The target is a BFD-like [2Fe-2S] binding domain-containing protein from Bacillota.

Target sequence: MKIFGQAALKIEPCPLCGKSGRPVGGITVRHLLLEAYREEATSEAYFMCMNEDCDVVYYETDGATSFTKQEIEVPIWFKRDANPRYACYCSHVTVEDVMDAVIHQGARTVSEVNRLTGAMKNANCKLNNPLGVCCHGVIQDVIDQGFARLKTGAE

Starting minibinder sequence: SEEEELRAIEEYFETFSFEEMANFMLSLSDEFINLMLLGEYLKAADAFEFMMEQAEAMMQVIKRRLQ

The structures and binding effects described here, however plausible, are computed predictions rather than measurements.

Q: Should the binder's Tyr12Lys variant be expected to bind worse than the starting design?

A: Yes, it is predicted to bind far worse. Tyr12, in the binder's first helix, rests against target Asn114, Arg115 and Gly118 and hydrogen-bonds to the target backbone at Asn114, Gly118 and Ala119. Lysine only grazes target Met120, and the binder shifts, gaining contacts along its second helix but losing those of Ile9, Thr15 and Glu20. The aromatic ring probably anchors the first helix. The starting design remains the incumbent, the best so far and the base for further mutations.

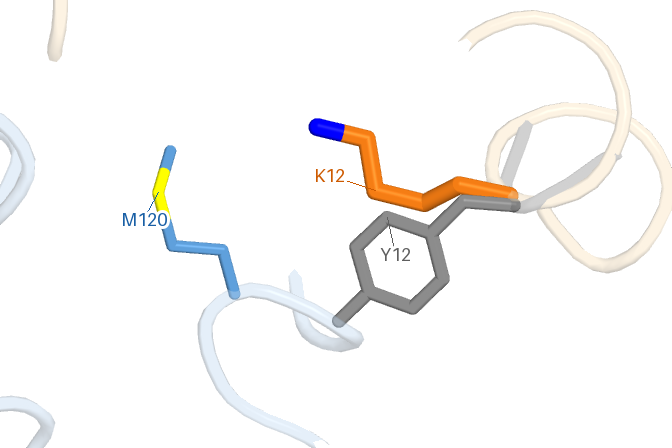
Tyr12Lys near target Met120, with the old binder laid onto the new pose, the old side chain gray, the new one orange and target residues blue. Here and below, any dashes link polar atoms that lie close in one sampled model; the discussion ignores those that don't recur across predictions.

Q: I plan to introduce Ile9Tyr. What happens to predicted binding?

A: It decreases sharply, so Ile9 stays. Either side chain at this first-helix position lies against target Ser111, and binder Thr15 even gains a hydrogen bond to target Lys121. The contacts do not explain the loss.

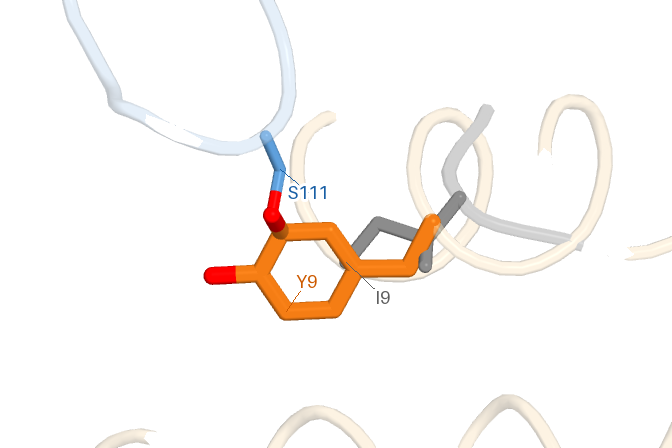
Ile9Tyr beside target Ser111.

Q: If Leu38Tyr were made, would you expect a stronger or weaker binder?

A: Neither; predicted binding is comparable. Leu38, in the binder's second helix, skims target Arg22, and tyrosine only brushes target Ala8 and Pro23. The larger ring seems to find little to hold, and leucine is kept.

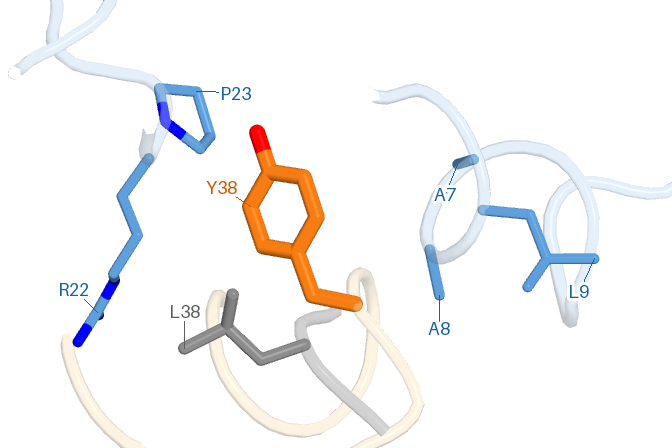
Leu38Tyr with target Ala8, Arg22 and Pro23.

Q: In deciding what to keep, should we expect Phe16Trp, Ser27Leu and Phe50Leu together to worsen binding?

A: Yes, the prediction is far worse, and the variant is dropped. In the incumbent, loop residue Phe16 leans on target Lys121, second-helix Ser27 on target Cys134, and third-helix Phe50 on target Val110 and His136. The variant cannot be placed reliably on the target, so its contacts are unknown and no single mutation can be blamed.

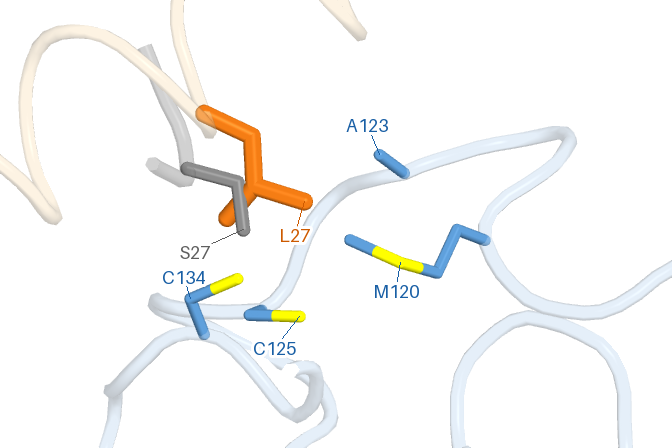
Ser27Leu with target Met120, Ala123, Cys125 and Cys134.

Q: What happens to predicted binding if I introduce Asn34Tyr?

A: It increases, and this variant becomes the incumbent. Asn34, in the binder's second helix, hardly reaches target Val133. Tyrosine settles against target Pro23 and Val133 and hydrogen-bonds to the Pro23 backbone. Its ring plausibly suits these nonpolar side chains while carrying a hydroxyl within reach of the backbone. Binder Leu28 and Leu38 also gain contact with target Cys134 and Pro23, respectively.

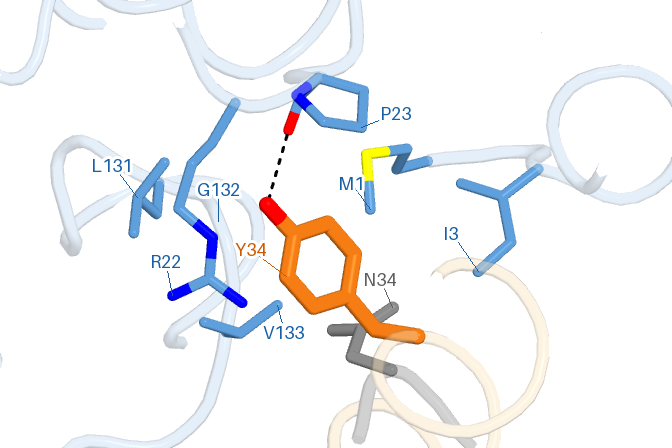
Asn34Tyr with target Arg22, Pro23, Leu131 and Val133.

Q: Would you predict a stronger or weaker binder with Phe50Thr?

A: Much weaker, by prediction. Binder Phe50 spans target Val110 and His136. Threonine still meets His136 and adds a hydrogen bond to it, but no longer reaches Val110. The polar bond apparently cannot replace a broad hydrophobic surface, so Phe50 stays.

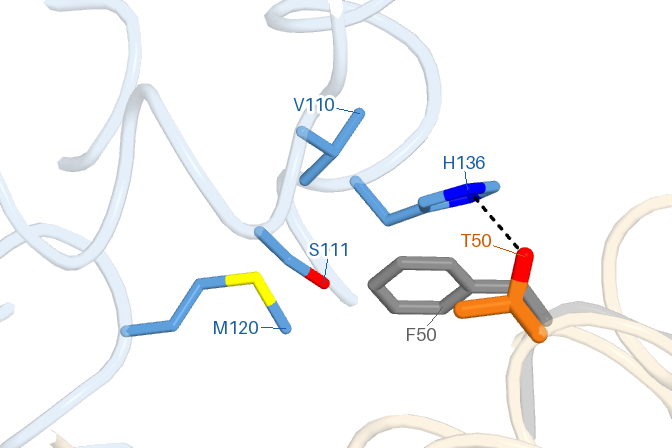
Phe50Thr with target Val110, Ser111, Met120 and His136.

Q: Is a variant with Glu5Arg, Tyr34Glu and Leu37Gln expected to bind worse than the incumbent?

A: Yes, it is modelled as worse and is set aside. Binder Glu34 still meets target Val133 but loses tyrosine's contact and hydrogen bond with target Pro23. Binder Arg5 gives up a faint contact with target Thr109, while Gln37 lies against target Phe4 just as leucine does. The salt bridge from binder Glu40 to target Arg22 also goes. Losing the tyrosine is a likely cause, though it is not isolated here.

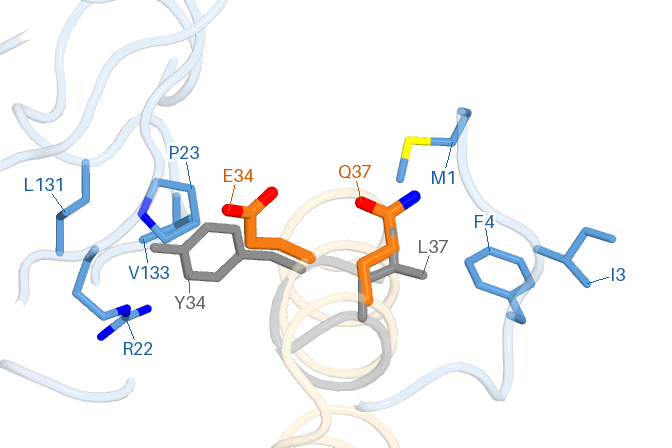
Tyr34Glu and Leu37Gln with target Phe4, Arg22, Pro23 and Val133.

Q: Suppose I introduce Phe16Val, Ile33Ala and Glu40Leu. How does predicted binding respond?

A: It falls steeply, and none is kept. Binder Val16 lacks phenylalanine's contact with target Lys121, and the uncharged Leu40, in a loop, cannot form the salt bridge to target Arg22. Binder position 33 makes no lasting target contact either way. Binder Tyr12 also trades backbone hydrogen bonds at target Asn114 and Gly118 for one at Lys121. The smaller side chains may support the binder's fold less well, but the effects cannot be separated.

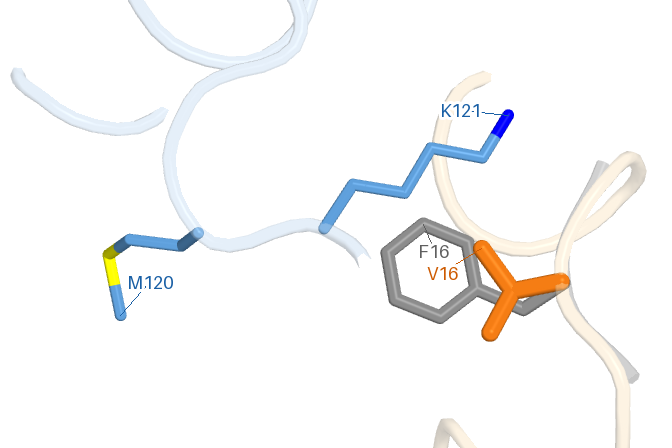
Phe16Val with target Met120 and Lys121.

Q: If Ala8Gly were made, would the modelled binder be stronger or weaker?

A: Stronger, as modelled, and Gly8 joins Tyr34 in the incumbent. Ala8, in the binder's first helix, only grazes target Arg115, whereas glycine's backbone hydrogen-bonds to it. Glycine usually destabilizes a helix, but removing the methyl group may let the arginine approach.

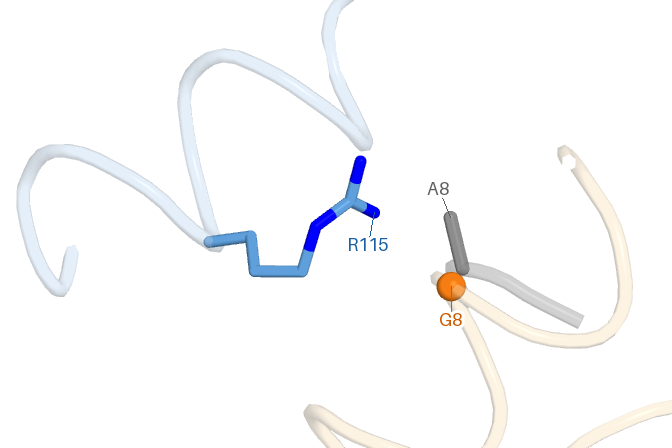
Ala8Gly beside target Arg115.

Q: Should we expect the Ser27Asn variant to bind worse than the incumbent?

A: No, the prediction is about the same. Binder Ser27 now touches target Ala123, Cys125 and Cys134 only lightly. Asparagine fits against Ala123 and Cys125 and hydrogen-bonds to the Cys125 backbone, but binder Leu28 loses target His136. Gain and loss may cancel, and serine stays.

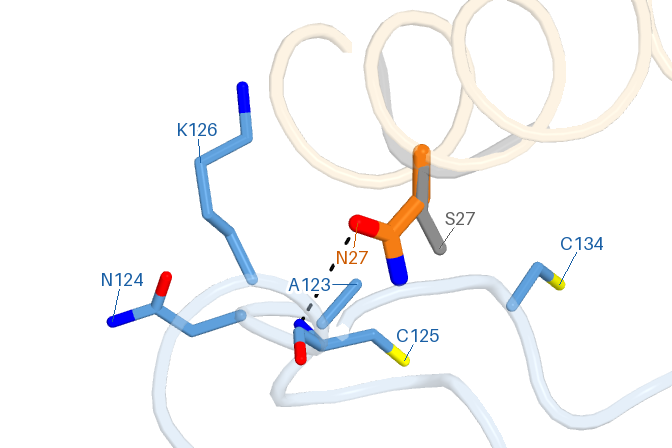
Ser27Asn with target Ala123, Cys125 and Cys134.

Q: I plan to combine Glu5Ile, Phe16Ile and Tyr34Phe. What happens to computed binding?

A: It decreases greatly, so the incumbent stands. Binder Phe34 lies against target Arg22 and Pro23 but, lacking the hydroxyl, loses the backbone hydrogen bond. Binder Ile16 loses hold of target Lys121. Binder Ile5 removes a like-charge pairing with target Glu112, but also a hydrogen bond to target Thr109. Binder Gly8 and Tyr12 lose their bonds to target Arg115 and Asn114, respectively. Any of these losses could contribute.

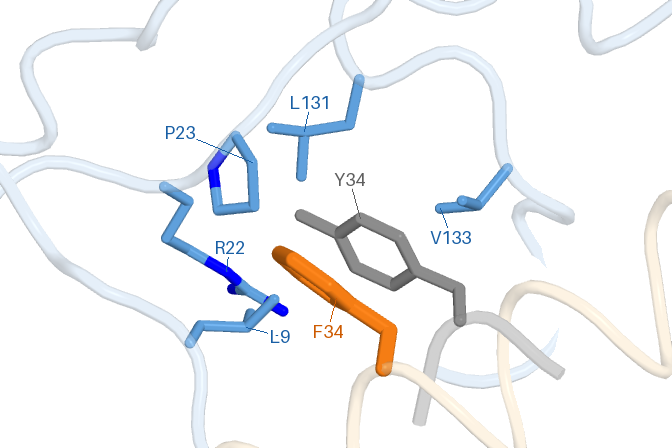
Tyr34Phe with target Arg22, Pro23 and Val133.

Q: Would you expect Phe50Asn to give a stronger or weaker binder?

A: The prediction is much weaker, and Phe50 is retained. The binder's ring now contacts target Val110, Met120 and His136, while asparagine keeps only His136. Binder Leu28 also parts from target Cys134 and His136. As with threonine, a small polar side chain seems unable to cover this largely hydrophobic patch.

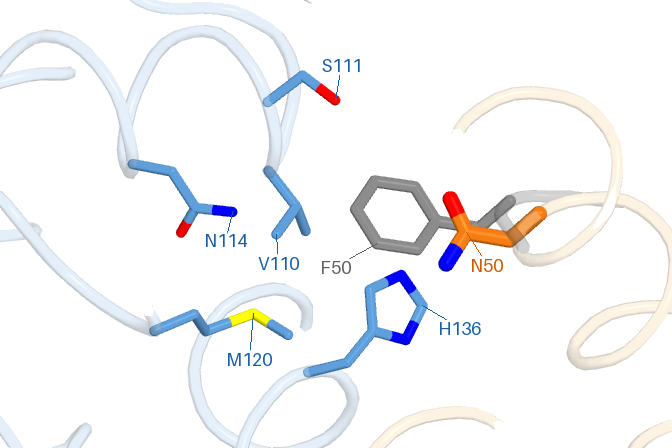
Phe50Asn with target Val110, Met120 and His136.

Q: Is the Glu40Asp variant predicted to bind worse than the incumbent?

A: No, it comes out about the same. The shorter aspartate loses the salt bridge to target Arg22, while binder Leu38 gains contact with that arginine. Either the bridge matters little or the new contact compensates. Glu40 is kept.

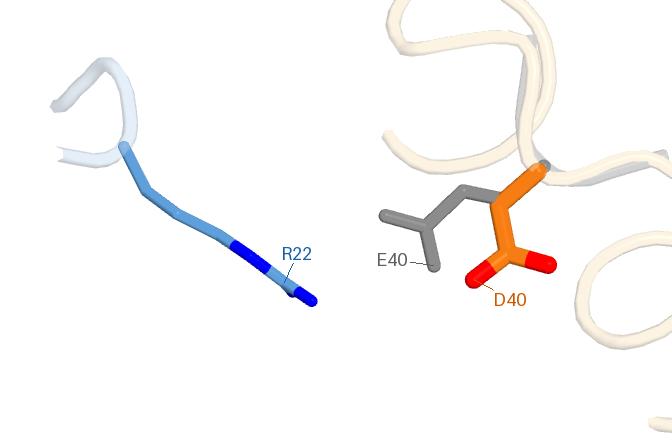
Glu40Asp with target Arg22.

Q: What does introducing Tyr34Asn do to predicted binding?

A: It lowers it, so Tyr34 stays. Asparagine loses target Pro23 and scarcely reaches target Val133. Binder Leu37 gains target Phe4, but the Leu28 and Leu38 contacts that came with tyrosine disappear, as does the Glu40 salt bridge. This single reversal supports the idea that tyrosine's reach matters here.

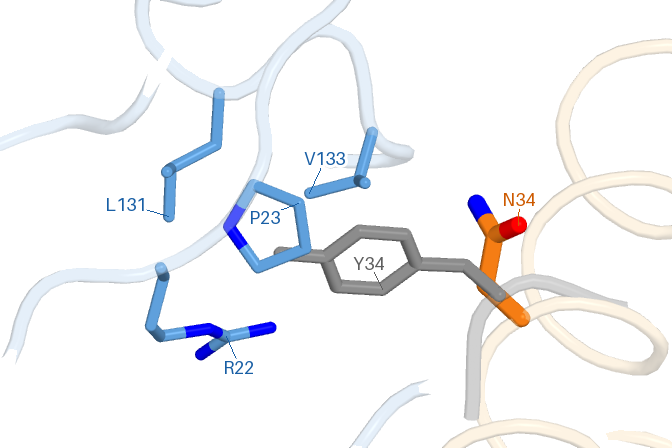
Tyr34Asn with target Arg22, Pro23, Leu131 and Val133.

Q: If Glu20Gln, Glu31Tyr and Ala47Val were made, would you predict a stronger or weaker binder?

A: Stronger, by prediction, and all three enter the incumbent. In the binder's second helix, Tyr31 gives up glutamate's hydrogen bond to target His136 but extends its contact from Cys134 and His136 to target Val133 and Gly137. Binder Gln20 stays against target Lys121 and adds a hydrogen bond to target Asn122. Third-helix Val47, like alanine, only brushes target His136. The gains apparently outweigh hydrogen bonds lost by binder Gly8 and Tyr12, though no one mutation can be credited.

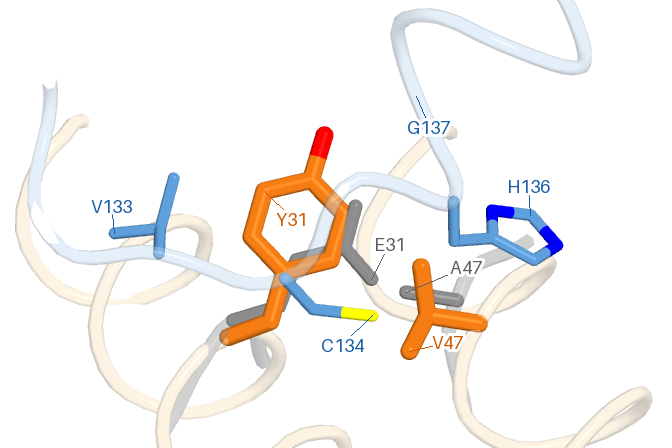
Glu31Tyr and Ala47Val with target Val133, Cys134, His136 and Gly137.

Q: Should a variant carrying Gly8Glu, Tyr31Glu and Tyr34Asp be expected to bind worse than the incumbent?

A: Yes, it is predicted to be far worse and is discarded. Binder Glu31 keeps only target Cys134, and Asp34 has no stable partner. Binder Glu8 forms a salt bridge with target Arg115 but sits near the like charge of target Glu112. Exchanging both rings for acids probably leaves the nonpolar surface around target Pro23 and Val133 uncovered.

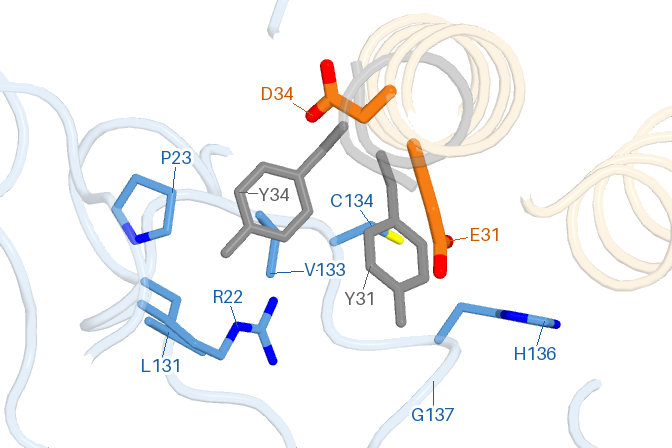
Tyr31Glu and Tyr34Asp with target Pro23, Val133, Cys134 and His136.

Q: I plan to introduce Gln20Trp. What happens to modelled binding?

A: It decreases, and Gln20 stays. Tryptophan still lies along target Lys121 and hydrogen-bonds to its backbone, but the bond to target Asn122 goes. Although binder Val47 gains contact with target His136, binder Thr15 loses its backbone bond to target Lys121 and binder Leu28 leaves target Met120. The bulky ring may unsettle the surrounding fit.

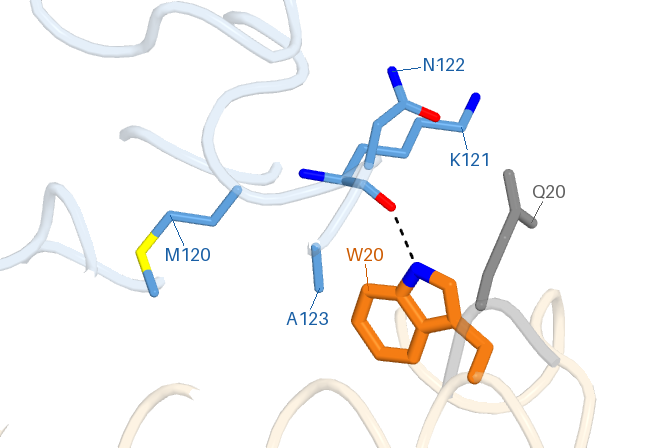
Gln20Trp with target Met120, Lys121, Asn122 and Ala123.

Q: With Gly8Gln, Phe50Arg and Gln54Ser, would you expect a stronger or weaker binder?

A: Much weaker, as computed, so the incumbent holds. Binder Gln8 gains contact with target Arg115, but Arg50 keeps only target His136, losing Val110 and Ser111. In the binder's third helix, Ser54 loses glutamine's hydrogen bond to target Ser111, though Glu53 forms one instead. Placing a charge at hydrophobic position 50 is a plausible cause, but this variant does not isolate it.

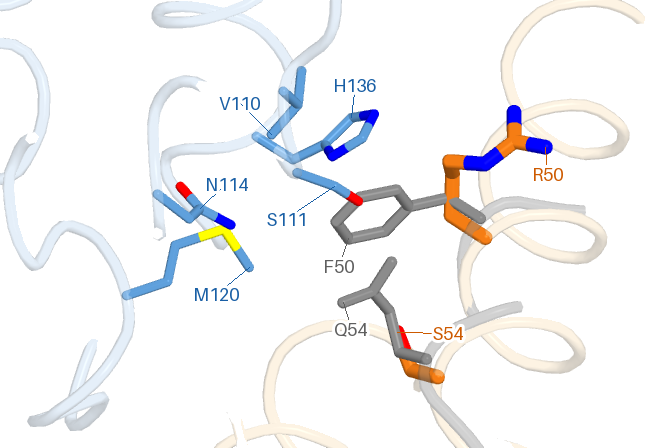
Phe50Arg and Gln54Ser with target Val110, Ser111 and His136.

The best design overall carries Ala8Gly, Glu20Gln, Glu31Tyr, Asn34Tyr and Ala47Val. It is predicted to bind far better than the starting design, with a confidently modelled interface.

Final sequence: SEEEELRGIEEYFETFSFEQMANFMLSLSDYFIYLMLLGEYLKAADVFEFMMEQAEAMMQVIKRRLQ

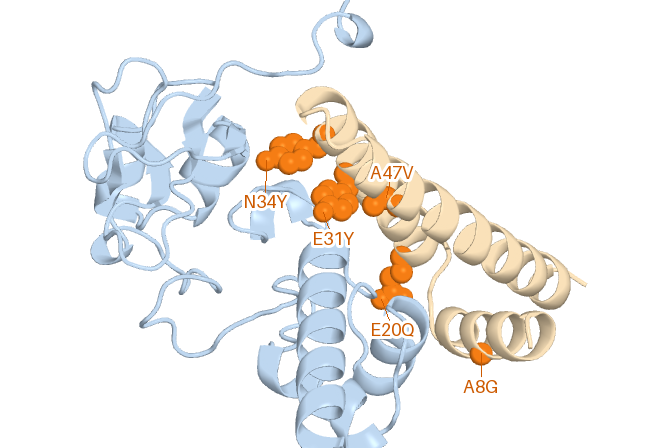
The final complex, with the target pale blue, the binder pale orange and side chains that differ from the start as orange spheres.

The predictions favor aromatic side chains on all three binder helices: Tyr12 against target Asn114, Arg115 and the Ala119 backbone, Tyr34 across target Pro23 and Val133, and Phe50 over target Val110 and His136. They also favor glycine over alanine at binder position 8 and isoleucine over tyrosine at position 9. Binder Tyr31, beside target Cys134 and His136, and Gln20, bonded to target Asn122, are favored as a set with Val47. Binder Phe16, against target Lys121, looks worth keeping, though it is only ever changed alongside other residues.

The predictions disfavor lysine at binder position 12, small polar residues at 34 or 50, and tryptophan at 20; combinations that put acids in place of Tyr34, or of both Tyr31 and Tyr34, also fare poorly. Binder positions 27, 38 and 40 tolerate the single mutations tried. Across these models, an added hydrogen bond or salt bridge does not make up for losing a well-seated ring.